Client: The target is a putative SPP1-family phage head-tail adaptor from Hyphomicrobiales: MSATALSALALRFYARPATRERIDGSWQGGRWTEGIPVREPIRAVLQSTQEKDLSQLPEGERAEIYRVIWSEAELRTSDDGSARAADIVITEQGDRYRIIQSVPRREGGFTRAIGEKVDDRGRRIGGR

The starting nanobody, numbered sequentially along its chain, is: QVQLVESGGGLVQAGGSLRLSCAASERIDSNWIMGWFRQAPGKEREFVAAILWSDGSTDYADSVKGRFTISRDNNKNTISLQMNSLKPEDTAVYYCAAVRVDRSLNFEDLYAHWGQGTQVTVSS

A model of the two together, with the target as the first chain:
């Protein structure tokens, strides 16, 4: 029984209220049409990234623009095949994180994701 | 190394009650969470109930709310699960679990401890 599968016990007590903002769209006549944002309450734990997470980040980027996000909620990255946008997690403080990596942890019933901080228009803060 | 020992499982008629206990081999302090999971044949292990040691806050799966009560005994490093109004669908192996967390929570480094499990069988 892995420690990751058991972290759901801790998640149920330490997760804080957050919002998942999701935009679905569709192809219409060969053109992508963006839908209206849907915001749903979720609960999440946000933590500093670990060294292993930083290995895939651009050299020189500040690690502080990234967070590891744990939640029982589904958190989706973007998908070029369906042209969908990534989910955004909005914290209690109003900080916004776009999901760039998401790995469901089936055994624990939760998701581990990495989010990058963005402004209110979805633009990456402090990077290119 | 914390070891967890469950007791109190058995066979009971639907509508009946059982009380499970789980004793920890070491002192449990304010940085611990303890709880119960269960696994029925052919199903994934599911959360049942948990208690935060620091303030006694509890949480329950929806399927057991109002019927099950988790409690702790700080002096004996023990949690209990009072199971009332038992149904055949409560039949499962019940596992005690404990995890130590602190203020600088890091889910990657969490080390959870599990008991061997105790069988609960509810007959109709």
């Amino acid at each position: 029984m892995s420690a990751t599968a058991l972290s759901a016990l801790a998640l149920r007590f330490y997760a804080r209220p957050a919002t998942r903002e999701r935009i679905d769209g569709s192809w219409q006549g060969g053109r992508w049409t963006e839908g209206i944002p849907v915001r749903e309450p979720i609960r999440a734990v946000l933590q500093s990234t670990q060294e292993k997470d930083l290995s895939q980040l651009p050299e020189g980027e500040r690690a502080e623009i990234y967070r590891v996000i744990w939640s029982e909620a589904e958190l989706r990255t973007s998908d070029d095949g369906s042209a969908r946008a990534a989910d955004i997690v909005i914290t209690e403080q109003g900080d916004r994180y776009r999901i760039i990596q998401s790995v469901p942890r089936r055994e624990g019933g939760f998701t581990r994701a990495i989010g990058e901080k963005v402004d209110d228009r979805g633009r990456r803060i402090g990077g290119r | 190394q914390v070891q967890l020992v469950e007791s109190g499982g058995g066979l009971v008629q639907a509508g009946g009650s059982l009380r499970l206990s789980c004793a920890a081999s070491e002192r449990i302090d304010s940085n611990w969470i303890m709880g119960w999971f269960r696994q029925a044949p052919g199903k994934e292990r599911e959360f049942v109930a948990a208690i935060l040691w620091s303030d006694g806050s509890t949480d329950y799966a929806d399927s057991v709310k109002g019927r099950f009560t988790i409690s702790r005994d700080n002096n004996k490093n023990t949690i209990s699960l009072q199971m009332n109004s038992l149904k055949p669908e409560d039949t499962a192996v019940y596992y005690c679990a404990a995890v130590r967390v602190d203020r600088s929570l890091n889910f990657e480094d969490l080390y959870a401890h599990w008991g061997q499990g105790t069988q609960v069988t509810v007959s109709s």

Consultant: All the structures and outcomes here are computed rather than measured, with each effect judged by comparing predicted interfaces.

Client: What does the first trial, Asp59→Ser/Tyr111→Phe/Ala112→Met in the binder, do?

Consultant: Predicted binding is about the same, so the starting design remains the template, the best design so far, on which each trial builds. In CDR2, Ser59 replaces a salt bridge to target Arg12 with a hydrogen bond and packing, while still touching target Phe13. In CDR3, Met112 reaches beyond target Leu6 to Ala5 and Leu9, and neither ring at 111 makes a lasting contact.

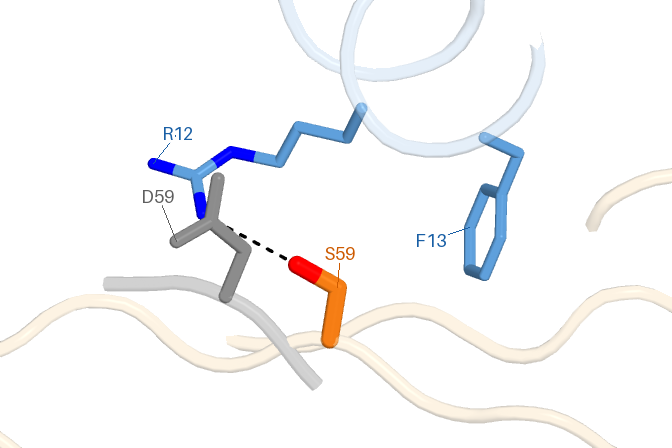
Binder Asp59→Ser beside target Arg12 and Phe13, with the old side chain gray, the new one orange and target residues blue. These views use one predicted model apiece and draw its polar contacts as dashes; a bond that most other predictions lack is treated as absent in the text.

Client: What about Ile33→Leu/Phe107→Leu/Leu110→Phe?

Consultant: This is a poorer predicted binder and is set aside. In the template, Ile33 of CDR1 rests against target Leu9, Ala10, Phe13 and Tyr14. In CDR3, Phe107 covers target Ala10, Leu11, Val45 and Trp70, while Leu110 only grazes the surface. Reshaping these side chains may spoil a hydrophobic fit, but the variant cannot be placed reliably, and no single change can be blamed.

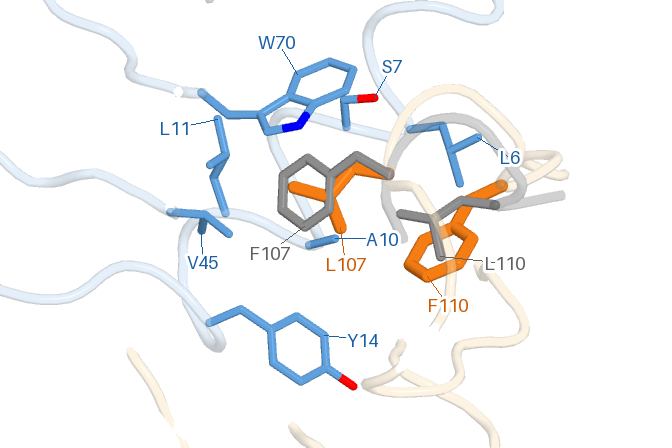
Binder Phe107→Leu/Leu110→Phe with target Ser7, Ala10, Leu11, Val45 and Trp70.

Client: How does Ala50→Gln fare?

Consultant: It is predicted to be harmless but no help, so Ala50 stays. This CDR2 alanine touches target Phe13, whereas the longer glutamine meets Leu9. Elsewhere, binder Arg103 picks up Phe13 as binder Asp59 leaves it, and binder Leu105 loses its contacts. The rearrangements apparently balance out.

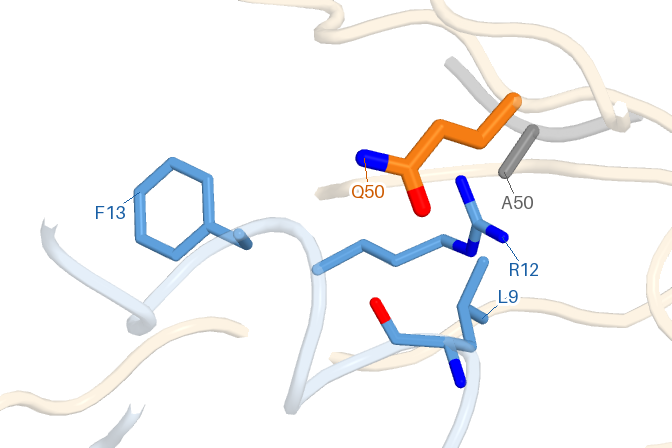
Binder Ala50→Gln near target Leu9, Arg12 and Phe13.

Client: And Leu105→Gly, in CDR3?

Consultant: Predicted affinity is essentially unchanged, and the template stands. Removing the side chain loses packing against target Tyr14, but the hydrogen bond to target Gln47 survives because it uses the backbone. That suggests the leucine's packing contributes little.

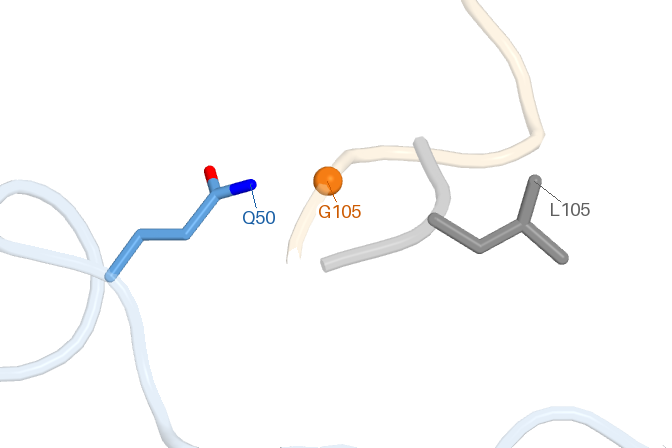
Binder Leu105→Gly near target Gln50, with the old binder overlaid on the new pose.

Client: What happens with Thr58→Ser/Leu105→Val/Ala112→Asp?

Consultant: Predicted binding holds level, and none is carried forward. Val105 keeps the backbone bond to target Gln47 but leaves target Tyr14, which binder Phe107 now touches. Asp112 trades a nonpolar contact with target Leu6 for packing and a hydrogen bond with Ser7, a suitable partner for a carboxylate. Position 58 only skims target Phe13 either way.

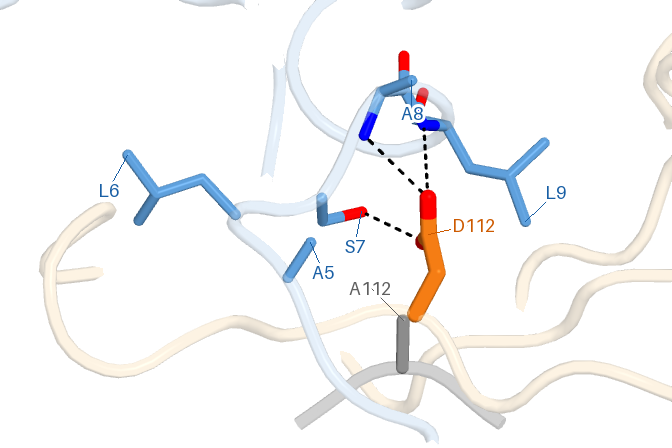
Binder Ala112→Asp beside target Leu6 and Ser7, with the old binder overlaid on the new pose.

Client: What does Val101→Met do?

Consultant: It is predicted to be neutral, so valine stays. This CDR3 position already lies against target Tyr14, and the longer methionine also reaches Ala10. Binder Glu108 gains a salt bridge to target Arg105 too. The contacts don't explain why these additions bring no benefit.

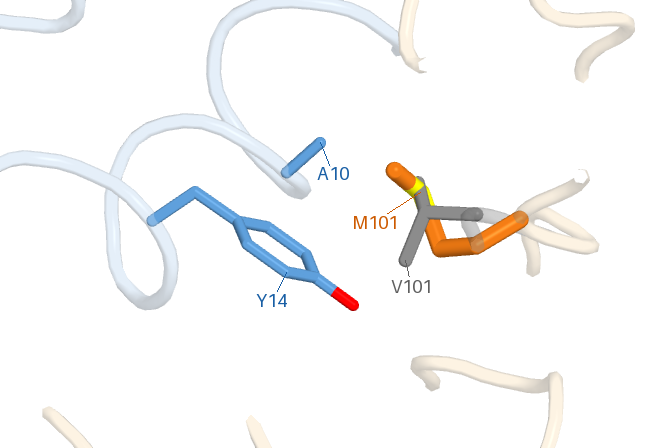
Binder Val101→Met with target Ala10 and Tyr14.

Client: How about Phe107→Ile?

Consultant: The variant is a comparable predicted binder and is not adopted. Isoleucine retains target Val45 and Trp70 and adds Ser7, but gives up Ala10, Leu11 and the backbone bond to Gln47. Binder Ser57 also settles against target Phe13. A branched hydrophobic side chain seems able to stand in for the ring here.

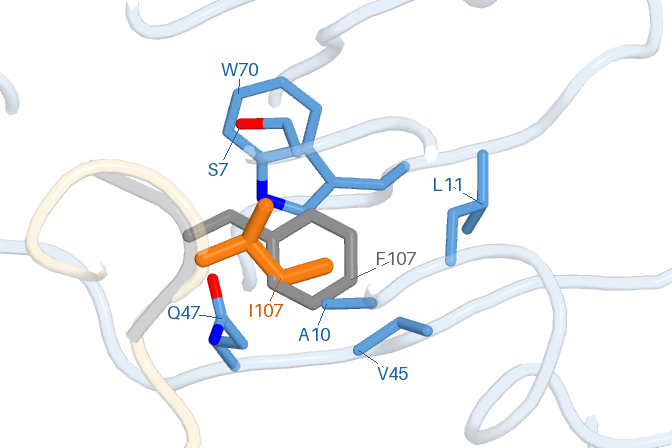
Binder Phe107→Ile among target Ser7, Ala10, Leu11, Val45, Gln47 and Trp70.

Client: What comes of Ile51→Ala/Leu52→Phe/Asp59→Thr, all in CDR2?

Consultant: Together they are predicted to impair binding, and they are dropped. In the template, Leu52 and Asp59 both touch target Phe13, Asp59 pairs with target Arg12, and Ile51 is hardly involved. A bigger ring might crowd Phe13, or alanine might weaken the loop's support, but with no dependable pose for the variant the cause stays open.

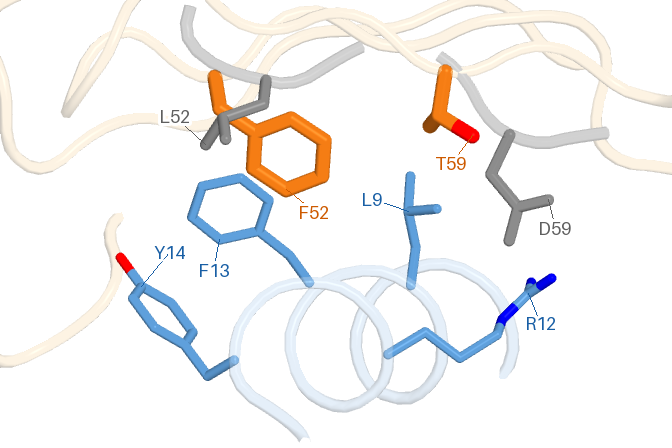
Binder Leu52→Phe/Asp59→Thr beside target Leu9, Arg12, Phe13 and Tyr14.

Client: And Thr58→Arg?

Consultant: Predicted affinity hardly moves, leaving the template as it is. Arginine, like threonine, only brushes target Phe13, although neighboring binder Ser57 now packs there. Position 58 seems peripheral enough to accept a long, charged side chain.

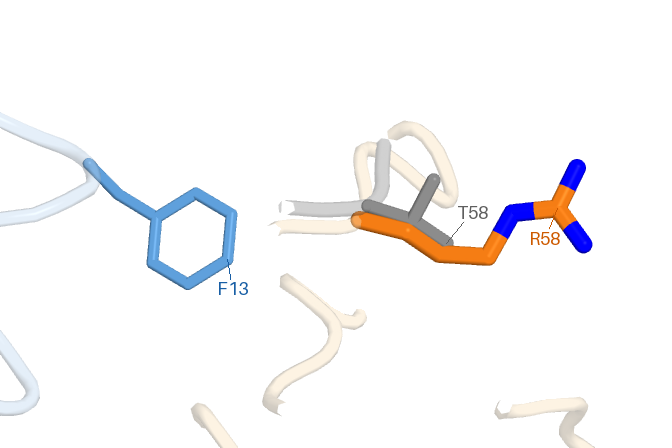
Binder Thr58→Arg near target Phe13.

Client: What is the effect of Asn106→Asp, in CDR3?

Consultant: Predicted binding is stronger, and this becomes the template. Asparagine makes only glancing contact with target Gln47 and Gln50, whereas aspartate forms salt bridges with target Lys52 and Arg112. The side chains are nearly the same size, so the gain probably comes from bringing a negative charge to a basic patch.

Nearby, binder Arg103 and Phe107 take over from Leu105 against target Tyr14, and Arg103 gains a backbone hydrogen bond to Gln47. Binder Asp59 slips off target Phe13.

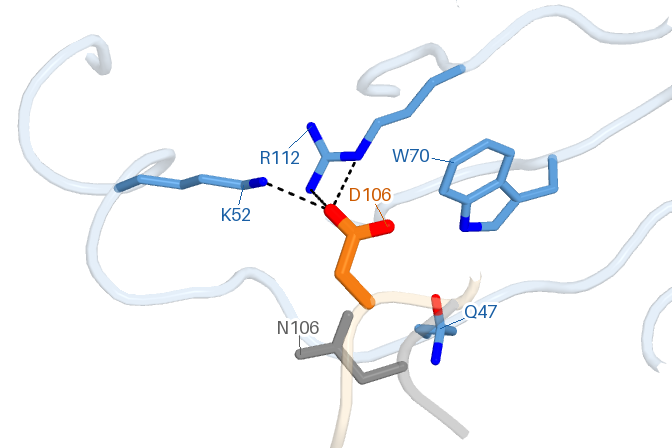
Binder Asn106→Asp with target Gln47, Lys52, Trp70 and Arg112, the old binder overlaid on the new pose.

Client: How does Leu105→Val do on that template?

Consultant: Predicted affinity increases, so Val105 joins Asp106 in the template. Both leucine and valine make the same backbone bond to target Gln47, so the contacts offer no explanation. A β-branched residue might steady the loop beside Asp106. The earlier neutral trial with valine lacks that aspartate and includes other changes, so context may matter.

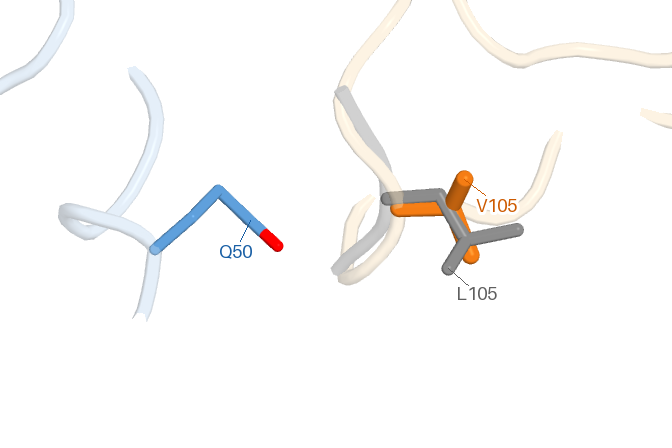
Binder Leu105→Val near target Gln50.

Client: What about Ser57→Gly/Val101→Ile/Phe107→Trp?

Consultant: The combination is predicted to be harmful and is not kept. Trp107 preserves much of phenylalanine's packing but loses target Leu11 and the backbone bonds to target Ser7 and Gln47. Binder Glu108 also loses its salt bridge to target Lys52. Ile101 adds target Ala10, some packing appears elsewhere, and position 57 stays marginal. The bulkier indole may displace CDR3, though this trial doesn't isolate it.

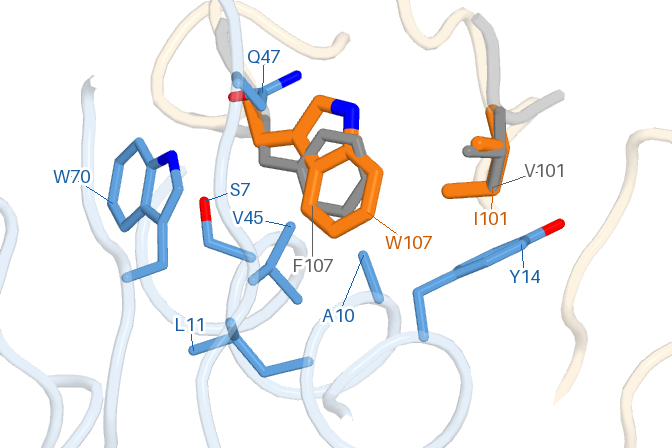
Binder Val101→Ile/Phe107→Trp among target Ser7, Ala10, Leu11, Tyr14, Val45, Gln47 and Trp70.

Client: And Asp59→Ser by itself?

Consultant: It is predicted to be harmless, without displacing the template. Serine gives up the salt bridge to target Arg12 but lies against both Arg12 and Phe13, so this charge pair appears dispensable. Binder Leu52 also loses touch with target Tyr14.

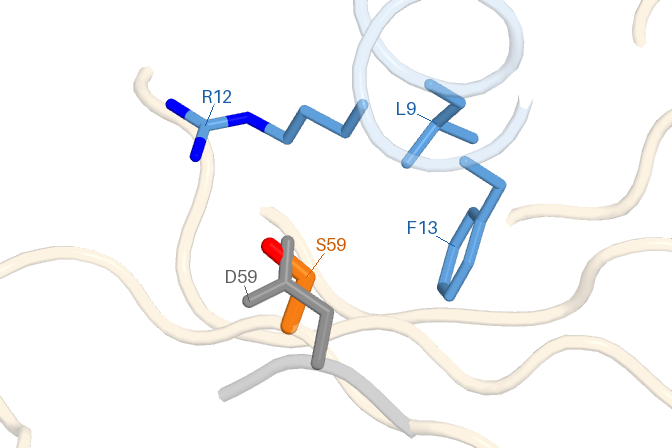
Binder Asp59→Ser beside target Leu9, Arg12 and Phe13.

Client: What happens with Asp106→Asn?

Consultant: Predicted binding is far weaker, so Asp106 stays. Asparagine still touches target Gln50, but the salt bridges to target Lys52 and Arg112 vanish, as does binder Ser104's backbone bond to Gln50. This single reversal supports the inference that charge is what matters at 106.

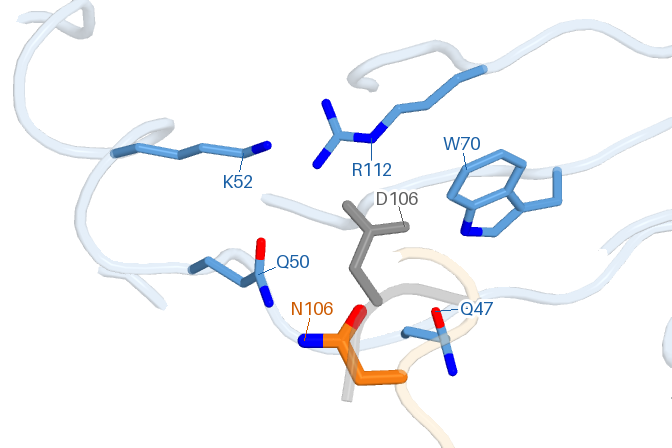
Binder Asp106→Asn with target Gln47, Gln50, Lys52, Trp70 and Arg112.

Client: How does Ser57→Asn fare?

Consultant: There is no appreciable difference in predicted binding, and serine remains. Both polar side chains sit at the fringe of target Phe13, with no new contact.

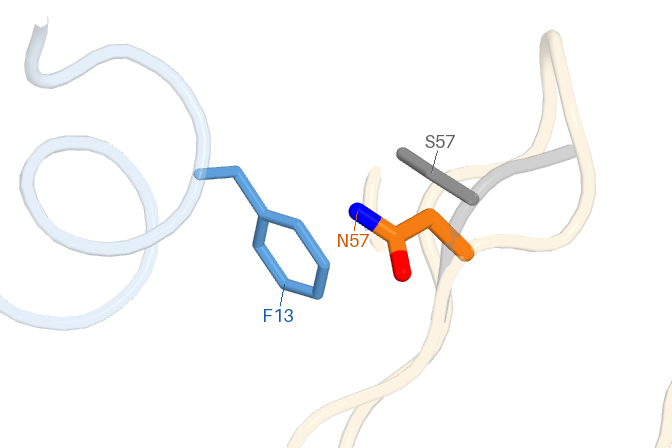
Binder Ser57→Asn near target Phe13.

Client: What does Asp59→Ser/Ser104→Gln/Glu108→Asp do?

Consultant: It gives a better predicted binder, which becomes the template. Asp108 keeps glutamate's salt bridges to target Lys52 and Arg105 and its packing against Trp70, and adds a bridge to Arg112. Ser59 swaps the salt bridge to target Arg12 for a hydrogen bond, while Gln104 loses the backbone bond to target Gln50 and scarcely reaches Gln47.

Elsewhere, packing is gained at target Met1 and Ser7 and some is lost at Leu6 and Leu11, while binder Arg103 comes near the like-charged target Arg16. The shorter acid may fit the basic patch better, and Ser59 alone is neutral, but the credit cannot be assigned to one change.

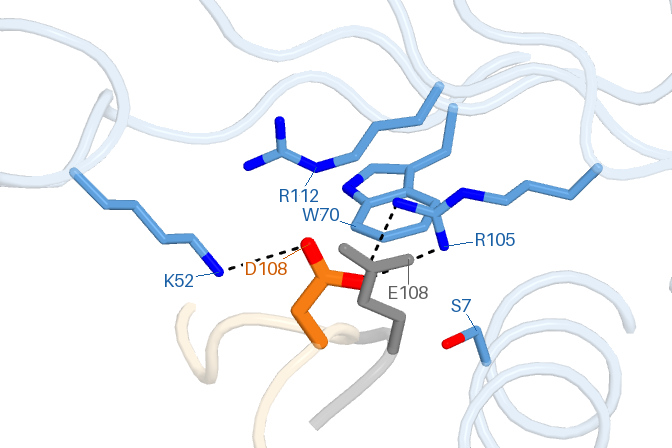
Binder Glu108→Asp with target Ser7, Lys52, Trp70, Arg105 and Arg112.

Client: Which design is best overall?

Consultant: The one carrying Asp59→Ser/Ser104→Gln/Leu105→Val/Asn106→Asp/Glu108→Asp. It is a far better predicted binder than the start, although its interface is modelled with only moderate confidence.

Its sequence is: QVQLVESGGGLVQAGGSLRLSCAASERIDSNWIMGWFRQAPGKEREFVAAILWSDGSTSYADSVKGRFTISRDNNKNTISLQMNSLKPEDTAVYYCAAVRVDRQVDFDDLYAHWGQGTQVTVSS

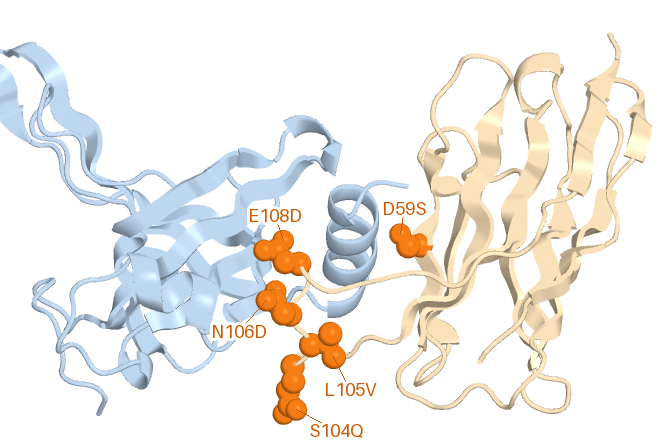
The whole final complex, with the target pale blue, the binder pale orange and side chains that differ from the start as orange spheres.

Client: So what does this target want from a binder?

Consultant: The predictions favor acidic CDR3 residues facing target Lys52, Arg105 and Arg112. Binder Asp106 has the clearest support, having been changed in both directions, while Asp108 is favored only as part of a combination. Next to Asp106, valine is preferred to leucine at 105, where the contact with target Gln47 runs through the backbone.

They also favor keeping the hydrophobic contacts. Binder Ile33, Phe37, Phe47, Leu52 and Val101 cover the target helix bearing Leu9, Phe13 and Tyr14. Binder position 107 suits phenylalanine against target Val45 and Trp70, with isoleucine tolerated in the starting design. Binder positions 57 and 58 accept the polar replacements tried singly, and 59 does as well with serine as with aspartate.

Above all, avoid neutralizing Asp106. Predicted binding also suffers when several hydrophobic positions are reshaped together, as in the combinations containing Phe52, Phe110 or Trp107, and extra packing alone is no assurance of higher predicted affinity.